The target is a Flavobacteriales protein containing a secretion system C-terminal sorting domain. Its binding site consists of exposed strands and neighbouring loops, engaged here by a 73-residue minibinder.

Target sequence: MKHFILFISFLIFTLGTASAQSRFDQDKGSISIYPNPTSATFTIKFDNPSKASSVSIYSIIGNEVMSKKLDGSSKMNFNVQGLKKGKYIVRVFNEDGTTETQSLIKN

Starting binder: MDMKEVQEKIDELNKNKYKFKTRKEAKKAIRKLFKEFGLEYEMFDMPGYVRVKVEHDGFEYFYNVYHKEGLDN

Folding the sequences together gives this model.
């Protein structure tokens, strides 16, 4: 059955691409931000939420545009409707003085 | 309150960068703007601009309003 063989080979290909979530490029793997790009909101997921103390968002020229003190939640939603289109740096400040960063694209 | 509208009004204040000759003029424009919005805000003097912090819905937002006074001092 020629069509059945093509169908199976398509399914195998799609299963191979199911690891596309593993291709989600998070530099440190300590935080995840999504959706990225965003038009209105994004979520930060913290791998270790008890260590994170605050989040700041900077424009690429270095201006801080938003911040939030954290309460230990593993996820936090940000409304960025008020930000201009462009690229931003999301920085998480940890209680031990370390920081974690991800880029954000605002449509 | 739509913080997009706040950003748009800040952009209007900065459209002709350094139209404010003094920090005092920039602060007057900021006070008028945020009084119209009814938002709590705080101002900080910076070289060449006034930084404005606005607390809304548990978030802090930051804006700059540029002026000519004290650009490197």
């Amino acid at each position: 059955m020629k069509h059945f063989i093509l169908f199976i080979s398509f399914l195998i290909f799609t299963l191979g691409t199911a690891s596309a979530q593993s291709r989600f490029d998070q530099d440190k793997g300590s935080i995840s931000i999504y959706p990225n790009p965003t038009s209105a909101t994004f979520t930060i997921k913290f791998d270790n939420p008890s260590k994170a103390s605050s989040v700041s968002i900077y424009s690429i020229i270095g201006n801080e545009v938003m911040s939030k003190k954290l309460d230990g939640s593993s996820k936090m939603n940000f409304n960025v409707q008020g930000l201009k289109k462009g690229k931003y740096i999301v920085r998480v400040f940890n209680e031990d003085g370390t920081t974690e960063t991800q880029s954000l694209i605002k449509n | 309150m739509d913080m997009k509208e706040v950003q748009e009004k800040i952009d209007e204040l900065n459209k002709n960068k350094y139209k404010f000759k003094t920090r005092k003029e920039a602060k007057k424009a900021i006070r008028k703007l945020f009084k119209e919005f009814g938002l709590e805000y705080e101002m900080f003097d910076m070289p060449g601009y006034v930084r404005v912090k606005v607390e809304h819905d548990g978030f802090e937002y930051f804006y700059n309003v540029y002026h000519k006074e004290g650009l490197d001092n």

All structures and effects on binding described here are computed, not measured.

The binder's third strand pairs with the target through backbone hydrogen bonds, from Glu60 to target Ser67 and from Phe62 to target Val65. Its aromatic side chains gather around target Met66, while salt bridges join binder Asp11 to target Lys84 and binder Arg51 to target Glu64. Every substitution is made in the template, the best binder so far.

## Variant 1: third strand

With Glu60Leu, Tyr61His, Phe62Arg and Asn64Glu, predicted affinity goes down. The substitutions replace two aromatic side chains lying against target Met66 and the glutamate that hydrogen-bonds to target Ser67. No reliable binding mode emerges, and no single change can be blamed.

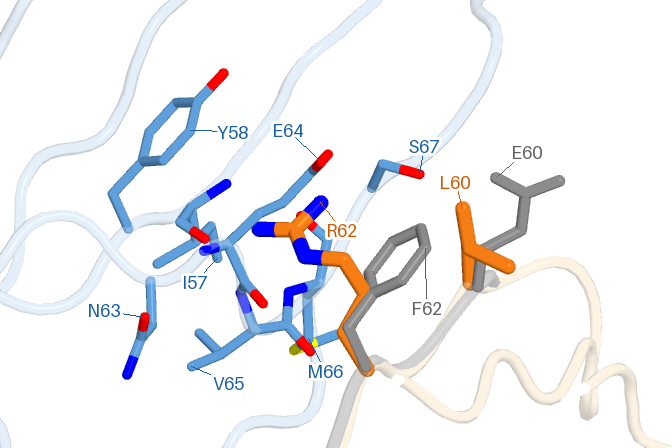
Phe62Arg and Glu60Leu are overlaid on the template's pose near target Glu64 to Ser67, with old side chains gray, new ones orange and target residues blue. The close-ups each come from a single predicted structure, whose polar contacts are dashed; the text counts only contacts that most of the models share.

## Variant 2: positions 4 and 62

For Lys4Leu with Phe62Pro, the computed change in binding is a decrease. Binder Lys4 only grazes the target, whereas Phe62 rests on target Glu64, Val65 and Met66. Proline lacks both an aromatic ring and the amide hydrogen used in strand pairing, which may explain why the variant cannot be placed with confidence.

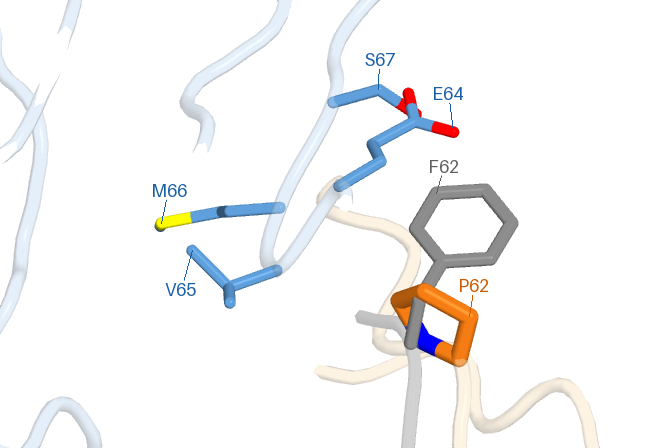
Phe62Pro is shown beside target Glu64, Val65, Met66 and Ser67.

## Variant 3: first helix

If Asp11Gly is made, modelled binding weakens. The carboxylate that pairs with target Lys84 disappears, and the bound arrangement becomes uncertain. Glycine may also destabilize the helix.

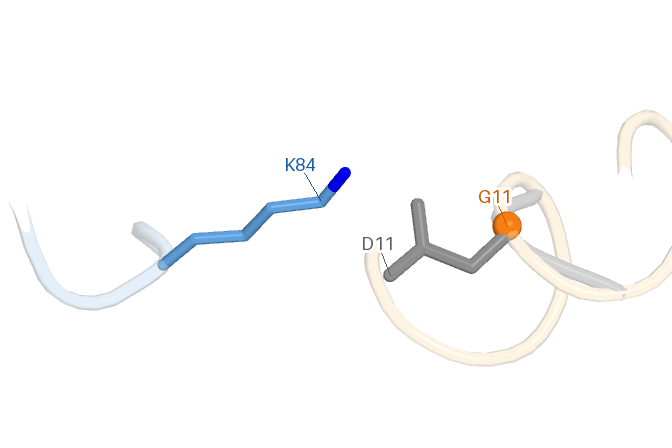
Asp11Gly is overlaid on the template's pose opposite target Lys84.

## Variant 4: positions 29 and 59

Once Ala29Phe and Phe59Glu are made, the binder is expected to grip more loosely than the template. Binder Ala29 has no consistent target contact, but Phe59 nestles against target Met66, Lys68 and Phe78. A carboxylate probably suits this largely nonpolar patch poorly, although the variant yields no dependable complex and neither change is isolated.

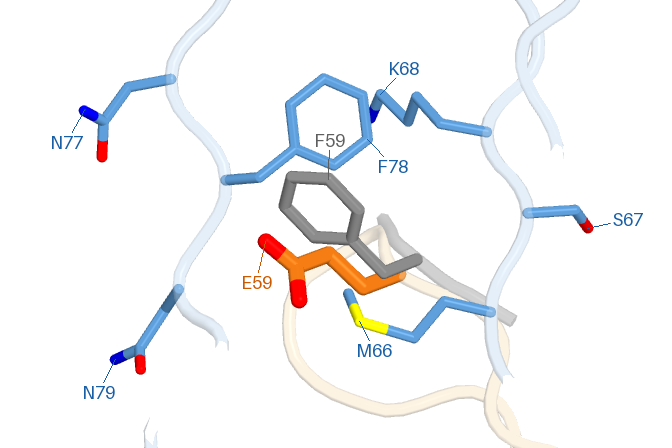
Phe59Glu is overlaid on the template's pose near target Met66, Lys68 and Phe78.

## Variant 5: position 62

The Phe62Tyr form is predicted to perform worse than the template. Only a hydroxyl is added to the ring that covers target Glu64 to Met66, yet the binder no longer adopts a clear pose. The site may lack room or a hydrogen-bonding partner for that group.

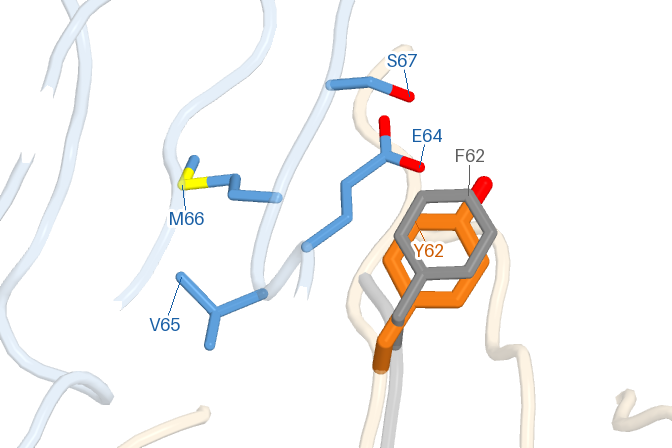
Phe62Tyr appears alongside target Glu64 to Ser67.

## Variant 6: position 60

The Glu60Tyr mutant is predicted to bind far more avidly than the template. Backbone pairing with target Ser67 persists, while the glutamate's additional hydrogen bond to that serine is lost, as is the salt bridge from binder Arg51 to target Glu64. These losses do not explain the gain. Tyrosine favors strand conformations more than glutamate does, so it may steady the pairing strand. This variant becomes the template.

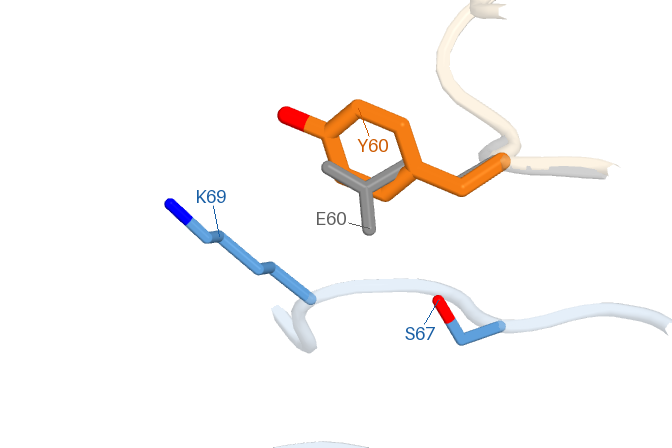
Glu60Tyr is shown with target Ser67 and Lys69.

## Variant 7: positions 4 and 11

With Lys4Phe and Asp11Ala, predicted affinity falls steeply. Binder Lys4 merely brushes target Gln81 and Gly82, whereas Asp11 supplies the salt bridge to target Lys84. The variant has no well-defined pose. Since alanine suits helices, the missing charge is a plausible cause shared with Asp11Gly, though Lys4Phe may contribute.

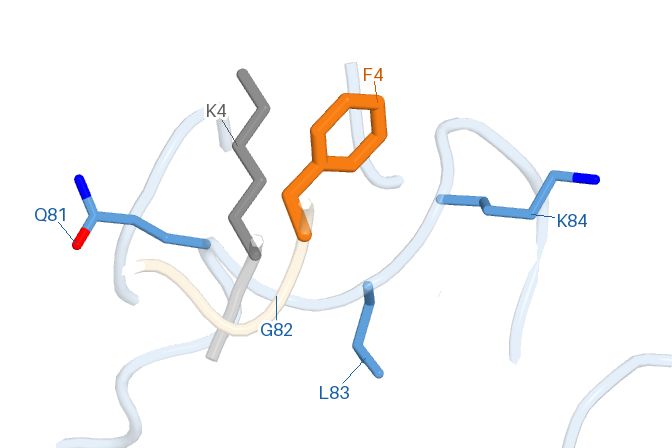
Lys4Phe is shown near target Gln81 to Lys84.

## Variant 8: position 19

For Lys19Gln, computed binding is essentially unchanged. Neither side chain at this loop position makes lasting contact with the target, and the template keeps its lysine.

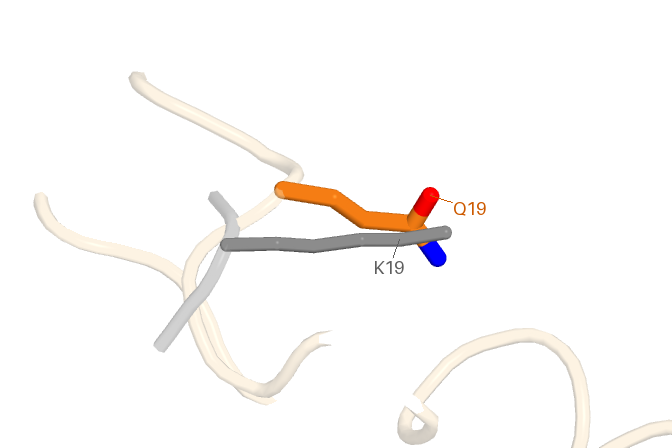
Lys19Gln is shown with no target residue close enough to draw.

## Variant 9: position 59

If Phe59Met is made, modelled binding drops sharply. A flexible chain replaces the ring seated against target Met66, Lys68 and Phe78, and no convincing complex results. Hydrophobicity alone seems insufficient here, and the ring's flat, rigid shape probably matters.

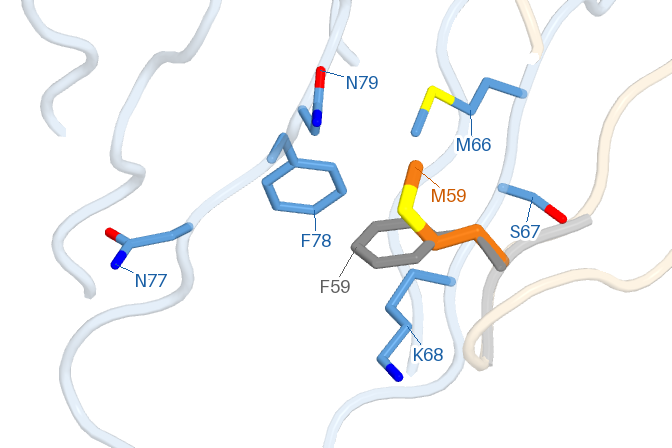
Phe59Met is overlaid on the template's pose beside target Met66, Lys68 and Phe78.

## Variant 10: positions 3 and 46

Once Met3Phe and Met46Tyr are made, the binder is expected to grip more tightly than the template. Binder residue 3, in the first helix, skims target Gly82 before and after, while residue 46, in the first strand, makes no persistent contact in either form. The contacts leave the gain unexplained. Both substitutions are carried forward.

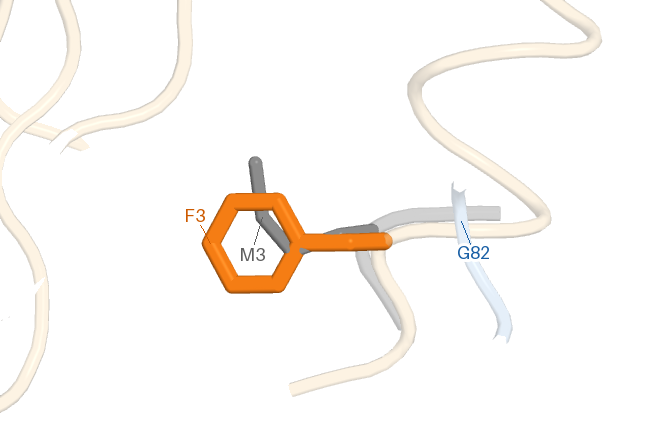
Met3Phe is shown next to target Gly82.

## Variant 11: position 58

The Gly58Tyr form is predicted to perform far worse than the template. This loop residue keeps its backbone hydrogen bond to target Lys68, so that contact cannot account for the loss. The turn into the third strand may need a conformation that glycine adopts more easily.

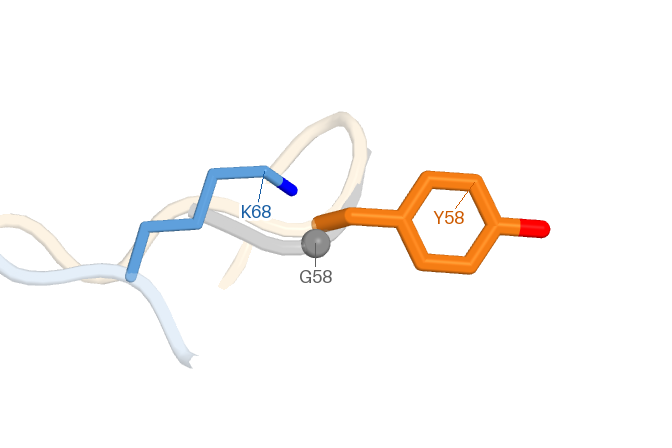
Gly58Tyr appears beside target Lys68.

## Variant 12: second strand

The Arg51Val mutant is expected to bind far less avidly than the template. At this stage binder Arg51 hydrogen-bonds to the backbone of target Glu64. Valine's side chain has neither the reach nor a donor group, a likely reason the pose becomes uncertain.

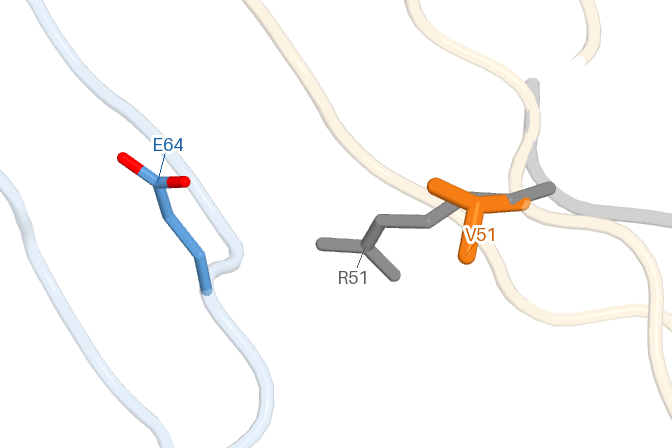
Arg51Val is shown opposite target Glu64.

## Variant 13: position 62

With Phe62Ser, predicted affinity goes down steeply. Serine could still pair through its backbone with target Val65, but it is too small to cover target Glu64 to Met66 as the ring does. The lack of a reliable pose suggests that strand pairing needs support from side-chain packing.

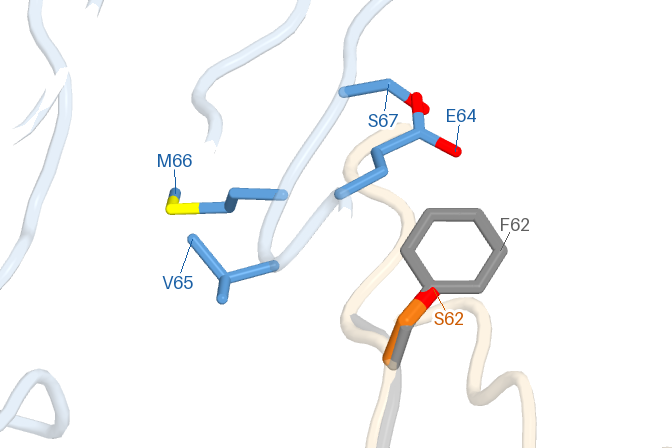
Phe62Ser is shown with target Glu64 to Ser67.

## Variant 14: positions 3, 51, 58 and 59

For Phe3Leu, Arg51Asn, Gly58Gln and Phe59Leu together, the computed change in binding is a large decrease. The set shortens the side chain reaching target Glu64, replaces the glycine bonded to target Lys68 and removes the ring against target Phe78. Any of these could matter, and no trustworthy complex is available to distinguish them.

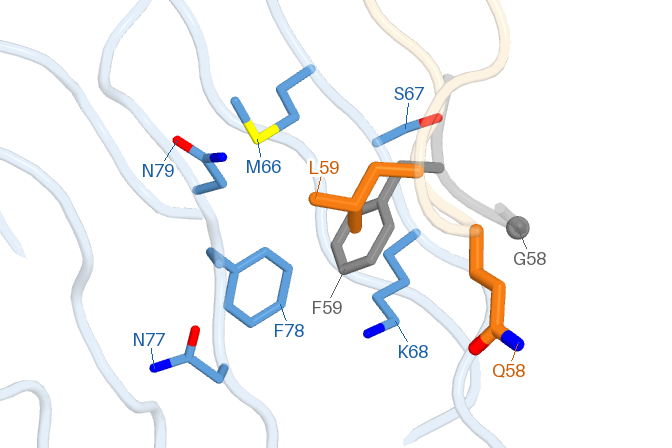
Phe59Leu and Gly58Gln are shown near target Met66, Lys68 and Phe78.

## Variant 15: positions 1, 44, 66 and 72

If Met1Pro, Phe44Ser, Tyr66Ser and Asp72Asn are made, modelled binding strengthens. None of these loop and strand positions touches the target consistently, before or after. Elsewhere, binder Arg51 exchanges its hydrogen bond to the backbone of target Glu64 for a renewed salt bridge with that residue. The benefit may therefore be indirect, and it cannot be assigned to one substitution. All four enter the template.

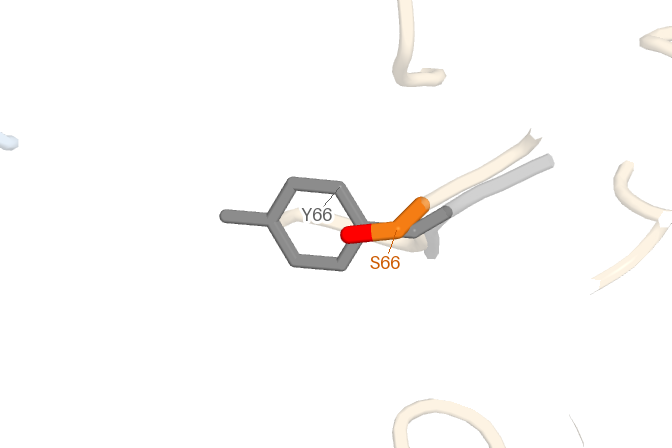
Tyr66Ser is shown with no target residue near enough to include.

## Variant 16: positions 7, 51, 57 and 61

Once Gln7Phe, Arg51Glu, Asp57Glu and Tyr61Trp are made, the binder is expected to grip far more loosely. In the template, Gln7 leans on target Lys84, Tyr61 rests on target Met66 and Asp57 grazes target Lys68. The variant's placement is unresolved. Repulsion between binder Glu51 and target Glu64 is a plausible cause, though the bulkier rings could also interfere.

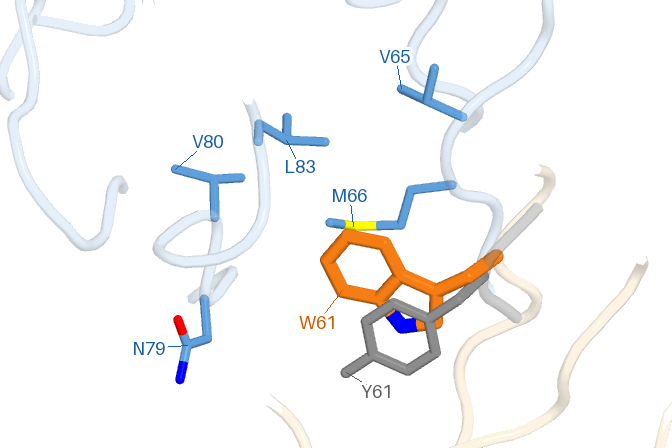
Tyr61Trp is shown among target Val65, Met66, Asn79, Val80 and Leu83.

## Variant 17: third strand

The form carrying Phe59Glu, Tyr60Glu, Phe62Tyr and Ser66Phe is predicted to perform far worse than the template. Carboxylates replace the ring against target Lys68 and Phe78 and the tyrosine now resting on target Ser67, while the ring over target Val65 gains a hydroxyl. No credible pose remains. The result agrees with earlier variants without isolating any one change.

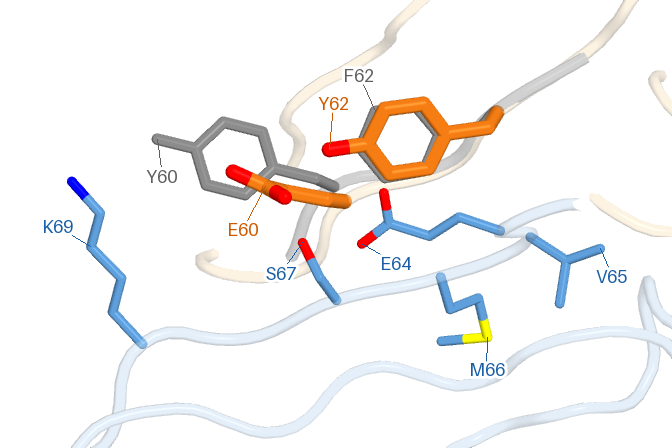
Phe62Tyr and Tyr60Glu are overlaid on the template's pose near target Glu64 to Ser67 and Lys69.

## The resulting design

The best design is variant 15, which carries Met1Pro, Met3Phe, Phe44Ser, Met46Tyr, Glu60Tyr, Tyr66Ser and Asp72Asn. Its predicted binding is far better than that of the starting binder, and its interface is modelled with confidence.

Final binder: PDFKEVQEKIDELNKNKYKFKTRKEAKKAIRKLFKEFGLEYEMSDYPGYVRVKVEHDGFYYFYNVSHKEGLNN

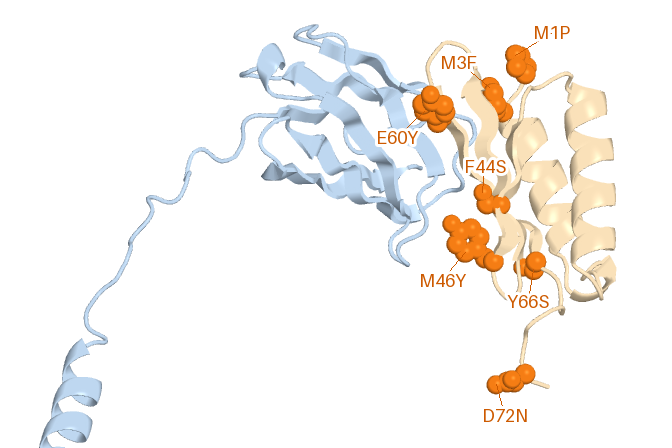
The final complex shows the target in pale blue and the binder in pale orange, with side chains that differ from the start as orange spheres.

## What the target asks of a binder

The predictions favor an aromatic-rich strand whose backbone pairs with target Val65 and Ser67. Phenylalanine is preferred at binder position 59, against target Lys68 and Phe78, and at position 62, over target Glu64 to Met66. Tyrosine at binder position 60 gives the clearest predicted gain. Binder Tyr61 covers target Met66, although it is never varied alone.

Around this strand, the favored binder keeps Gly58 bonded to target Lys68, an acidic Asp11 opposite target Lys84 with binder Gln7 alongside, and a long, basic Arg51 reaching target Glu64. Changes outside the main contacts can also help, for less evident reasons. The predictions argue against removing either charge, adding bulk at binder position 58, or replacing the two phenylalanines, even with methionine at 59 or tyrosine at 62.